Student: A proline at the start of a helix marks this site on bacterial osmotically inducible protein C. How does the minibinder meet it?

The target is: MKTLYRTQAIAQAGRNGEVHTLDNSLQLALALPTALGGNGKGNNPEQLLAAGYAACFSNALIHVAQKLGAPITSAPVTASVELLALADGRFNFAITLDVALAAAQPEQMAQAEQLVRLAHQTCPFSNAIRGNVVTRLRLNDIELEEKQ

The starting binder is: SEEEIEKKIEKYIKEVIKEIKEAAKNNEEDLEELMKRVYKIMFKLYRKIKRLLRKNYPGYTEEQIIEKIKEEFKKYYKRFKKAIEEIKKEFAEN

Here is the predicted structure of the unmutated complex.
């Protein structure tokens, strides 16, 4: 196991303050969204998770495509994050990753399916949540099933 | 029967080609959004045919299924390519 990168962030007042990286390269005001009764004049942890996962998964797609000898420069990912209230008073997420890839031929479509599945094995966000967070993969609006 | 499966695949492919052509005519989207929708339509077709073949040829490997899909698409390849290129050309201007 080798550490490749380290970063730190601090938040003081939960959803009523701000969060910043210790080097101040990322600074965000925090607020509850209007859907939860807030003023909506800030960001929230759900948005940070969605943004981080979308970026990380997009990078995983590009990385895996390079390793397979079929590099791509565009890997649009939409990460949808649902905040869930559990019956026991805890909270969790449900996540959907929507990937849009240009594939006009059956061989390209099969490769795109393989790419998404391999990216889901490579992406550290995917590995961190596996077995705990319901996660759906979609490619060009079609949900991908588990391998049988 | 194999003939019935082929007829279903042919019907699916022809319907998608028509849908792509209609999308190009009724275009209120920019080119990028329209091409995303076209790729979604094409992938949906691929998955639909793949599901049909898996159900009817349970002994085929993944590779054998994909090869059969390629054979079916080859019959209509020029139509697919032309429909997609017409969309791109219309937005590329000069």
């Amino acid at each position: 196991m080798k550490t490749l990168y380290r970063t730190q962030a601090i938040a003081q007042a939960g959803r009523n303050g701000e969060v910043h990286t210790l080097d101040n390269s990322l600074q965000l005001a925090l607020a509850l969204p209007t859907a939860l009764g807030g003023n909506g004049k800030g960001n929230n942890p759900e948005q940070l998770l969605a943004a981080g996962y979308a970026a990380c998964f997009s990078n995983a797609l590009i990385h895996v495509a390079q390793k397979l000898g079929a590099p791509i420069t565009s890997a649009p990912v939409t990460a949808s994050v649902e905040l869930l209230a559990l019956a026991d008073g805890r909270f969790n997420f449900a996540i959907t990753l929507d990937v849009a890839l240009a594939a006009a031929q059956p061989e390209q479509m099969a490769q795109a399916e393989q790419l998404v599945r391999l990216a889901h094995q490579t992406c550290p966000f995917s590995n961190a949540i596996r077995g705990n967070v319901v996660t759906r993969l979609r490619l060009n609006d079609i949900e991908l099933e588990e391998k049988q | 029967s194999e003939e019935e499966i082929e007829k279903k695949i042919e019907k699916y492919i022809k319907e998608v080609i028509k849908e792509i052509k209609e999308a190009a005519k009724n275009n209120e989207e920019d080119l990028e959004e329209l091409m995303k929708r076209v790729y979604k339509i094409m992938f949906k077709l691929y998955r639909k045919i793949k599901r049909l073949l898996r159900k009817n040829y349970p002994g085929y490997t993944e590779e054998q299924i994909i090869e059969k899909i390629k054979e079916e698409f080859k019959k209509y390849y020029k139509r697919f390519k032309k429909a997609i290129e017409e969309i791109k050309k219309e937005f590329a201007e000069n």

Tutor: Every structure and outcome here comes from computation, with nothing measured. The binder has 94 residues, and all target residues at the site are numbered above 100. The proline, Pro106, lies against Tyr46 from the binder's second helix and Ile69, Lys70 and Phe73 from its third. Nearby, binder Phe43 rests on a mostly hydrophobic patch of Met109, Leu139, Asn140, Ile142 and Leu144. Acidic target residues around it pair with the binder's basic side chains.

Student: What does Lys70 to Met do, in the third helix?

Tutor: It is predicted to be neutral, so the starting design remains the current lead. Methionine keeps the contact with target Pro106 but gives up the salt bridge to Glu107, which suggests that this charge pair contributes little.

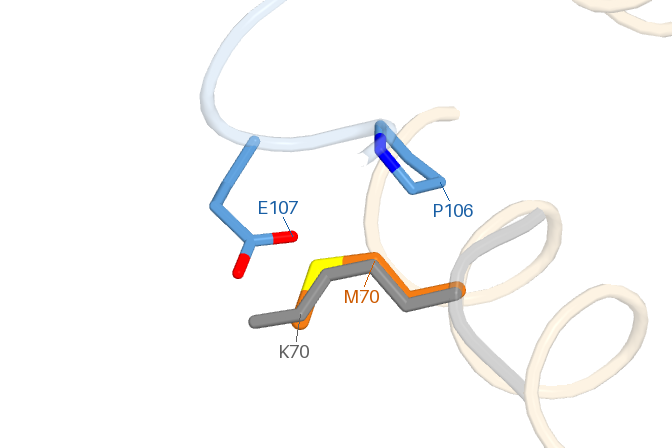
Lys70 to Met beside target Pro106 and Glu107, with the old side chain gray, the new one orange and target residues blue. Here and below, any dashes link polar atoms that lie close in one sampled model; the discussion ignores those that don't recur across predictions.

Student: And Lys11 to Leu together with Met42 to Leu?

Tutor: This candidate scores above the start and becomes the current lead. Position 11, in the first helix, has no lasting target contact either way. At 42, in the second, methionine touches target Met109, whereas leucine lies against Ala104. The shorter, branched side chain may fit better there, but neither mutation can be credited alone.

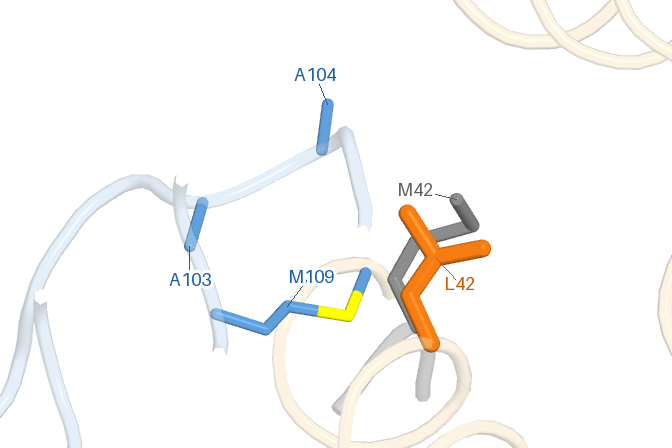
Met42 to Leu, with target Ala103, Ala104 and Met109.

Student: How about Phe43 to Leu with Lys70 to Arg?

Tutor: The pair is predicted to be strongly deleterious. In the current lead, Phe43 covers target Met109, Leu139, Ile142 and Leu144, while Lys70 lies along Pro106 and Glu107. The candidate cannot be placed reliably on the target, so its contacts are unknown. Leucine may be too small for the patch, although the arginine could share the blame.

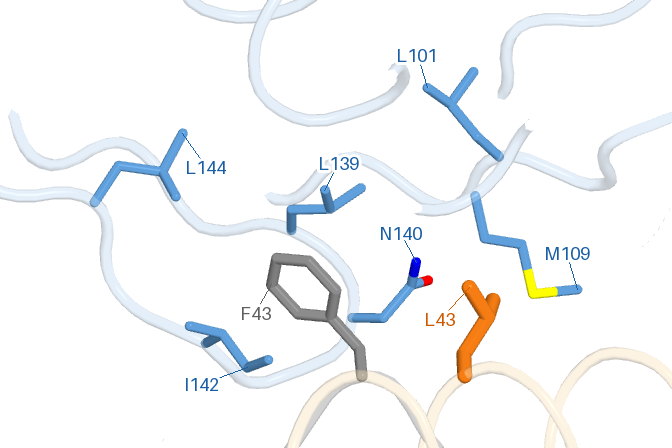
Phe43 to Leu, with target Met109, Leu139, Ile142 and Leu144 among the residues drawn.

Student: What happens with Phe43 to Ile and Tyr46 to Trp?

Tutor: That scores far below the current lead. Tyr46 normally fits against target Pro106, Met109 and Ala110, next to the Phe43 patch, but now no dependable arrangement emerges. Isoleucine may underfill one spot while tryptophan crowds the other.

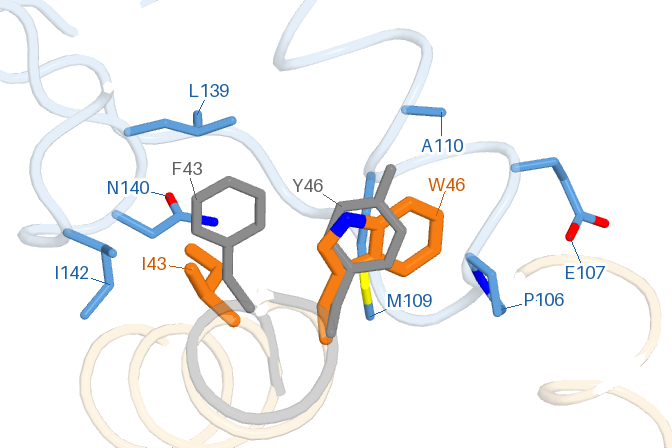
Phe43 to Ile and Tyr46 to Trp, overlaid on the earlier design's pose, near target Pro106, Met109, Ala110 and Ile142.

Student: Take Phe43 to Met with Lys44 to Thr. How does that fare?

Tutor: It is predicted to be highly deleterious, and the binder's placement becomes uncertain. Methionine is hydrophobic but lacks the ring's broad, rigid face, and threonine may not reach target Ile142 as Lys44 does. These results point toward a need for Phe43, though each replacement comes with another mutation.

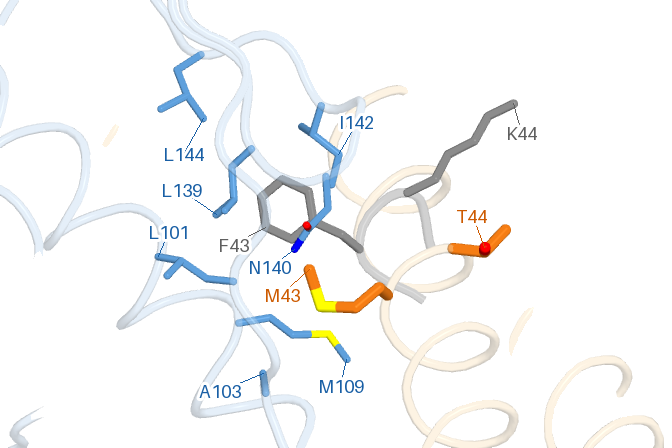
Phe43 to Met and Lys44 to Thr, near target Met109, Leu139, Ile142 and Leu144.

Student: What about Phe73 to Lys, in the third helix?

Tutor: On its own, it puts the candidate far below the current lead. Phe73 rests against target Pro106, and aromatic rings generally pair well with proline rings. With lysine, the complex has no trustworthy geometry, probably because a flexible, charged chain cannot supply that surface.

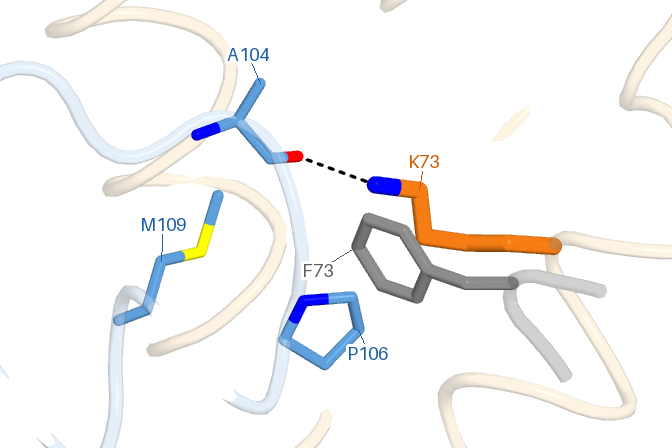
Phe73 to Lys, with target Ala104, Pro106 and Met109.

Student: And Tyr39 to Arg, in the second helix?

Tutor: It is predicted to be deleterious, though less severely so. Tyr39 covers Ala102 and Ala103 in a target loop, and the arginine variant finds no convincing position on the target. Those small nonpolar residues presumably suit a ring better than a charge.

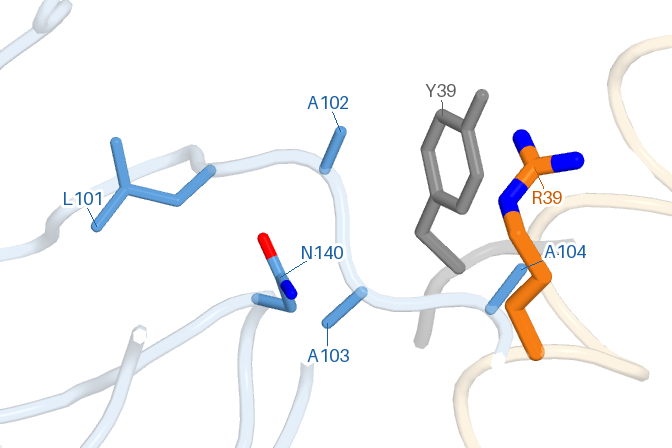
Tyr39 to Arg, with target Leu101, Ala102, Ala103, Ala104 and Asn140.

Student: How does Ile66 to Leu compare?

Tutor: It is predicted to be beneficial and joins the current lead. From the third helix, isoleucine touches target Ala110, while leucine reaches Pro106 as well. The two are the same size, so the gain likely comes from shape, with the branch moved one carbon farther from the backbone.

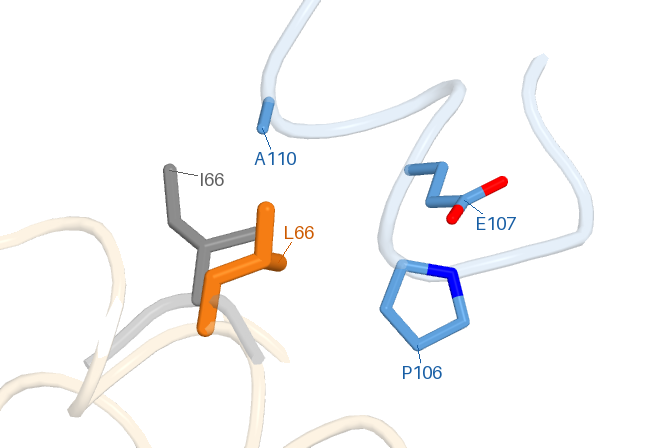
Ile66 to Leu, with target Pro106, Glu107 and Ala110.

Student: What comes of Phe73 to Trp?

Tutor: It scores above the current lead and is carried forward. Tryptophan keeps a ring against target Pro106, extends to Met109 and donates a hydrogen bond to the backbone of Ala104, which phenylalanine's side chain cannot do. Elsewhere, binder Lys40 gains contact with Ile142 and Arg47 bonds to the Glu143 backbone, while Phe43 loses touch with Glu113 and Asn140, and Tyr46 loses its hydrogen bond to Glu113. The gains apparently outweigh the losses.

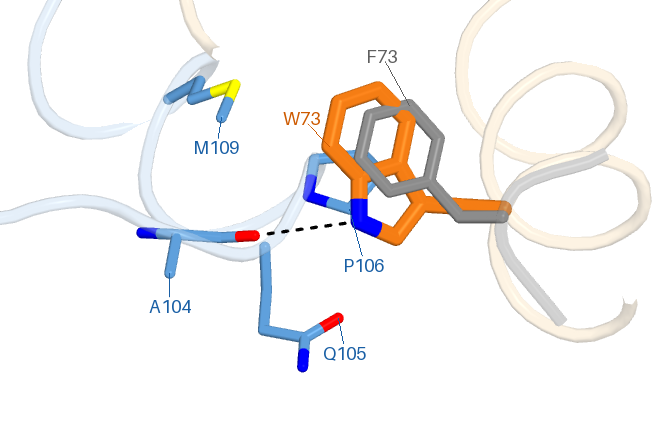
Phe73 to Trp, with target Ala104, Gln105, Pro106 and Met109.

Student: And Arg51 to Lys?

Tutor: The predicted effect is neutral, so Arg51 stays. Neither side chain steadily engages the target from this spot on the second helix, and the positive charge is preserved.

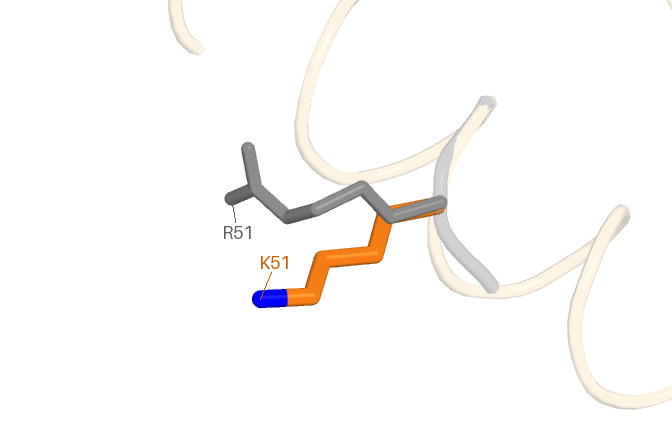
Arg51 to Lys, with no target residue near enough to draw.

Student: What about Leu42 to Ala combined with Tyr46 to Phe?

Tutor: Together they score far below the current lead. Phe46 keeps tyrosine's contacts with target Pro106, Met109 and Ala110, but Ala42 leaves Ala104 and only grazes Met109. Binder Trp73 loses its backbone hydrogen bond, Lys40 leaves Ile142, and Arg47 sits near the like-charged target Arg117. Tyr39 and Phe43 gain some contact, evidently without compensating. Shrinking residue 42 may leave a gap that unsettles its neighbours, but a cost from removing the tyrosine hydroxyl cannot be excluded.

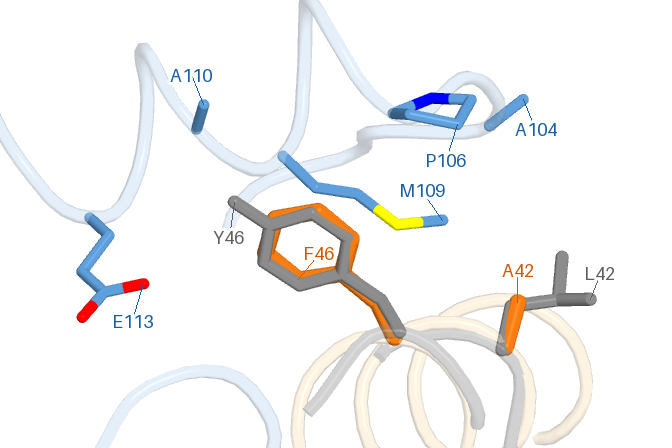
Leu42 to Ala and Tyr46 to Phe, with target Ala104, Pro106, Met109, Ala110 and Glu113.

Student: How does Arg54 to Lys, in the second helix, turn out?

Tutor: It scores about level with the current lead and is not kept. Neither residue holds a steady target contact in this comparison. A hydrogen bond appears between binder Tyr77 and target Gln105, with no evident benefit.

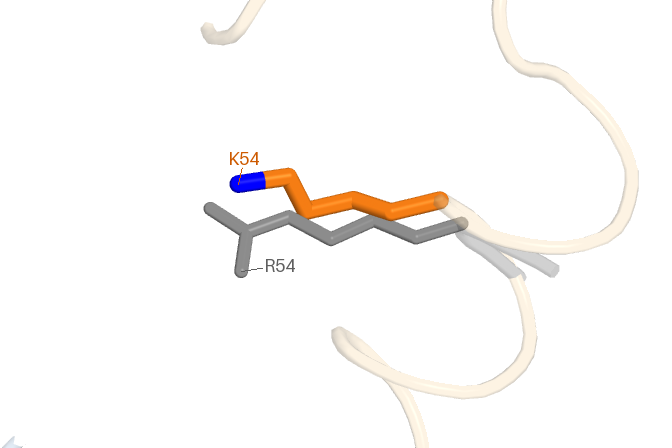
Arg54 to Lys, with no target residue within drawing range.

Student: Suppose the mutations are Lys44 to Arg and Leu66 to Lys?

Tutor: That combination is predicted to be deleterious. Arg44 only brushes target Ile142, where lysine lies against it. Lys66 retains Ala110 but loses Pro106, and binder Lys70 shifts from Pro106 to Glu107. Thinner nonpolar cover on the proline and isoleucine is a plausible cause, though the mutations cannot be separated.

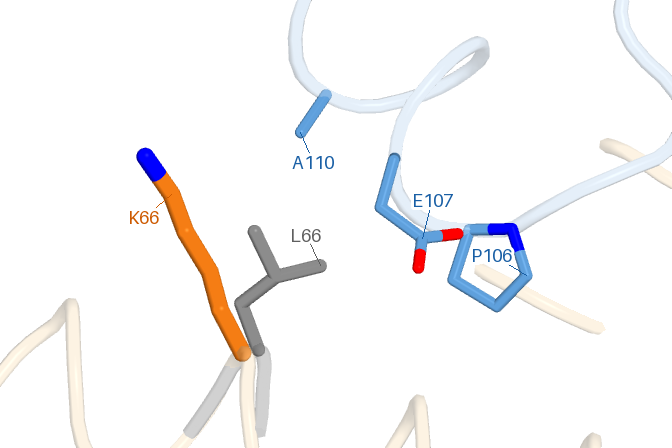
Leu66 to Lys, with target Pro106, Glu107 and Ala110.

Student: And Leu34 to Phe with Arg47 to Ser, both in the second helix?

Tutor: This candidate is predicted to be beneficial and becomes the current lead. Residue 34 makes no persistent target contact in either form. Arg47 gives up its salt bridge to target Glu113, its bond to the Glu143 backbone and its contact with Leu144, and serine merely skims Ile142. Meanwhile, binder Tyr46 regains its hydrogen bond to Glu113 but leaves Ala110, Phe43 recovers Glu113 and Asn140, and Lys40 leaves Ile142. Removing arginine may free Glu113 for the tyrosine, but the contacts do not clearly explain the gain.

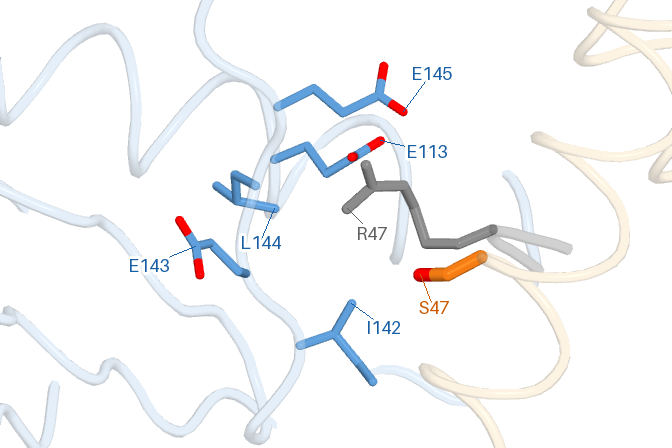
Arg47 to Ser, with target Glu113, Ile142, Glu143, Leu144 and Glu145.

Student: What is the effect of Lys40 to Leu with Tyr46 to Ile?

Tutor: The candidate scores far below the current lead. In the lead, Lys40, on the second helix, lies along target Asn140 and forms a salt bridge with Asp141, while Tyr46 covers Pro106 and Met109 and hydrogen bonds to Glu113. With both replaced, the binder's position is unresolved. Neither new side chain can make those polar interactions, and isoleucine offers the proline no ring, so either mutation or both could be responsible.

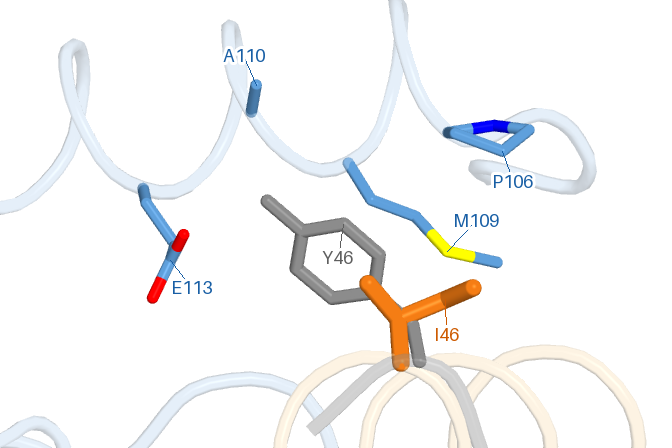
Tyr46 to Ile, overlaid on the earlier design's pose, with target Pro106, Met109, Ala110 and Glu113.

Student: Which design comes out best overall?

Tutor: The current lead, which scores far above the start and has a confidently predicted interface. It carries Lys11 to Leu, Leu34 to Phe, Met42 to Leu, Arg47 to Ser, Ile66 to Leu and Phe73 to Trp.

Its sequence is: SEEEIEKKIELYIKEVIKEIKEAAKNNEEDLEEFMKRVYKILFKLYSKIKRLLRKNYPGYTEEQILEKIKEEWKKYYKRFKKAIEEIKKEFAEN

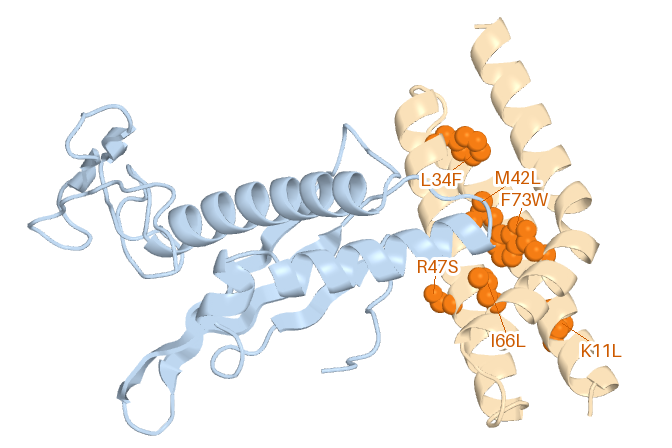
The whole final complex, with the target pale blue, the binder pale orange and side chains that differ from the start as orange spheres.

Student: So what does this target want from a binder?

Tutor: The predictions favor close nonpolar cover around target Pro106 and Met109. The clearest evidence, from single mutations, supports leucine at binder position 66, tyrosine over arginine at 39, and an aromatic ring at 73, preferably tryptophan with its hydrogen bond to the target backbone. Paired mutations suggest, less directly, keeping Phe43 on the hydrophobic patch, Leu42 against Ala104, and Tyr46 between Pro106 and Glu113.

Around that core, the final model pairs binder Lys40, Lys50, Arg54 and Glu62 with target Asp141, Glu113, Glu145 and Lys147, respectively, though the salt bridges from positions 47 and 70 appear dispensable. The predictions favor leaving charge at the rim, avoiding it at 39, 66 and 73, and not shrinking or reshaping Leu42, Phe43 and Tyr46.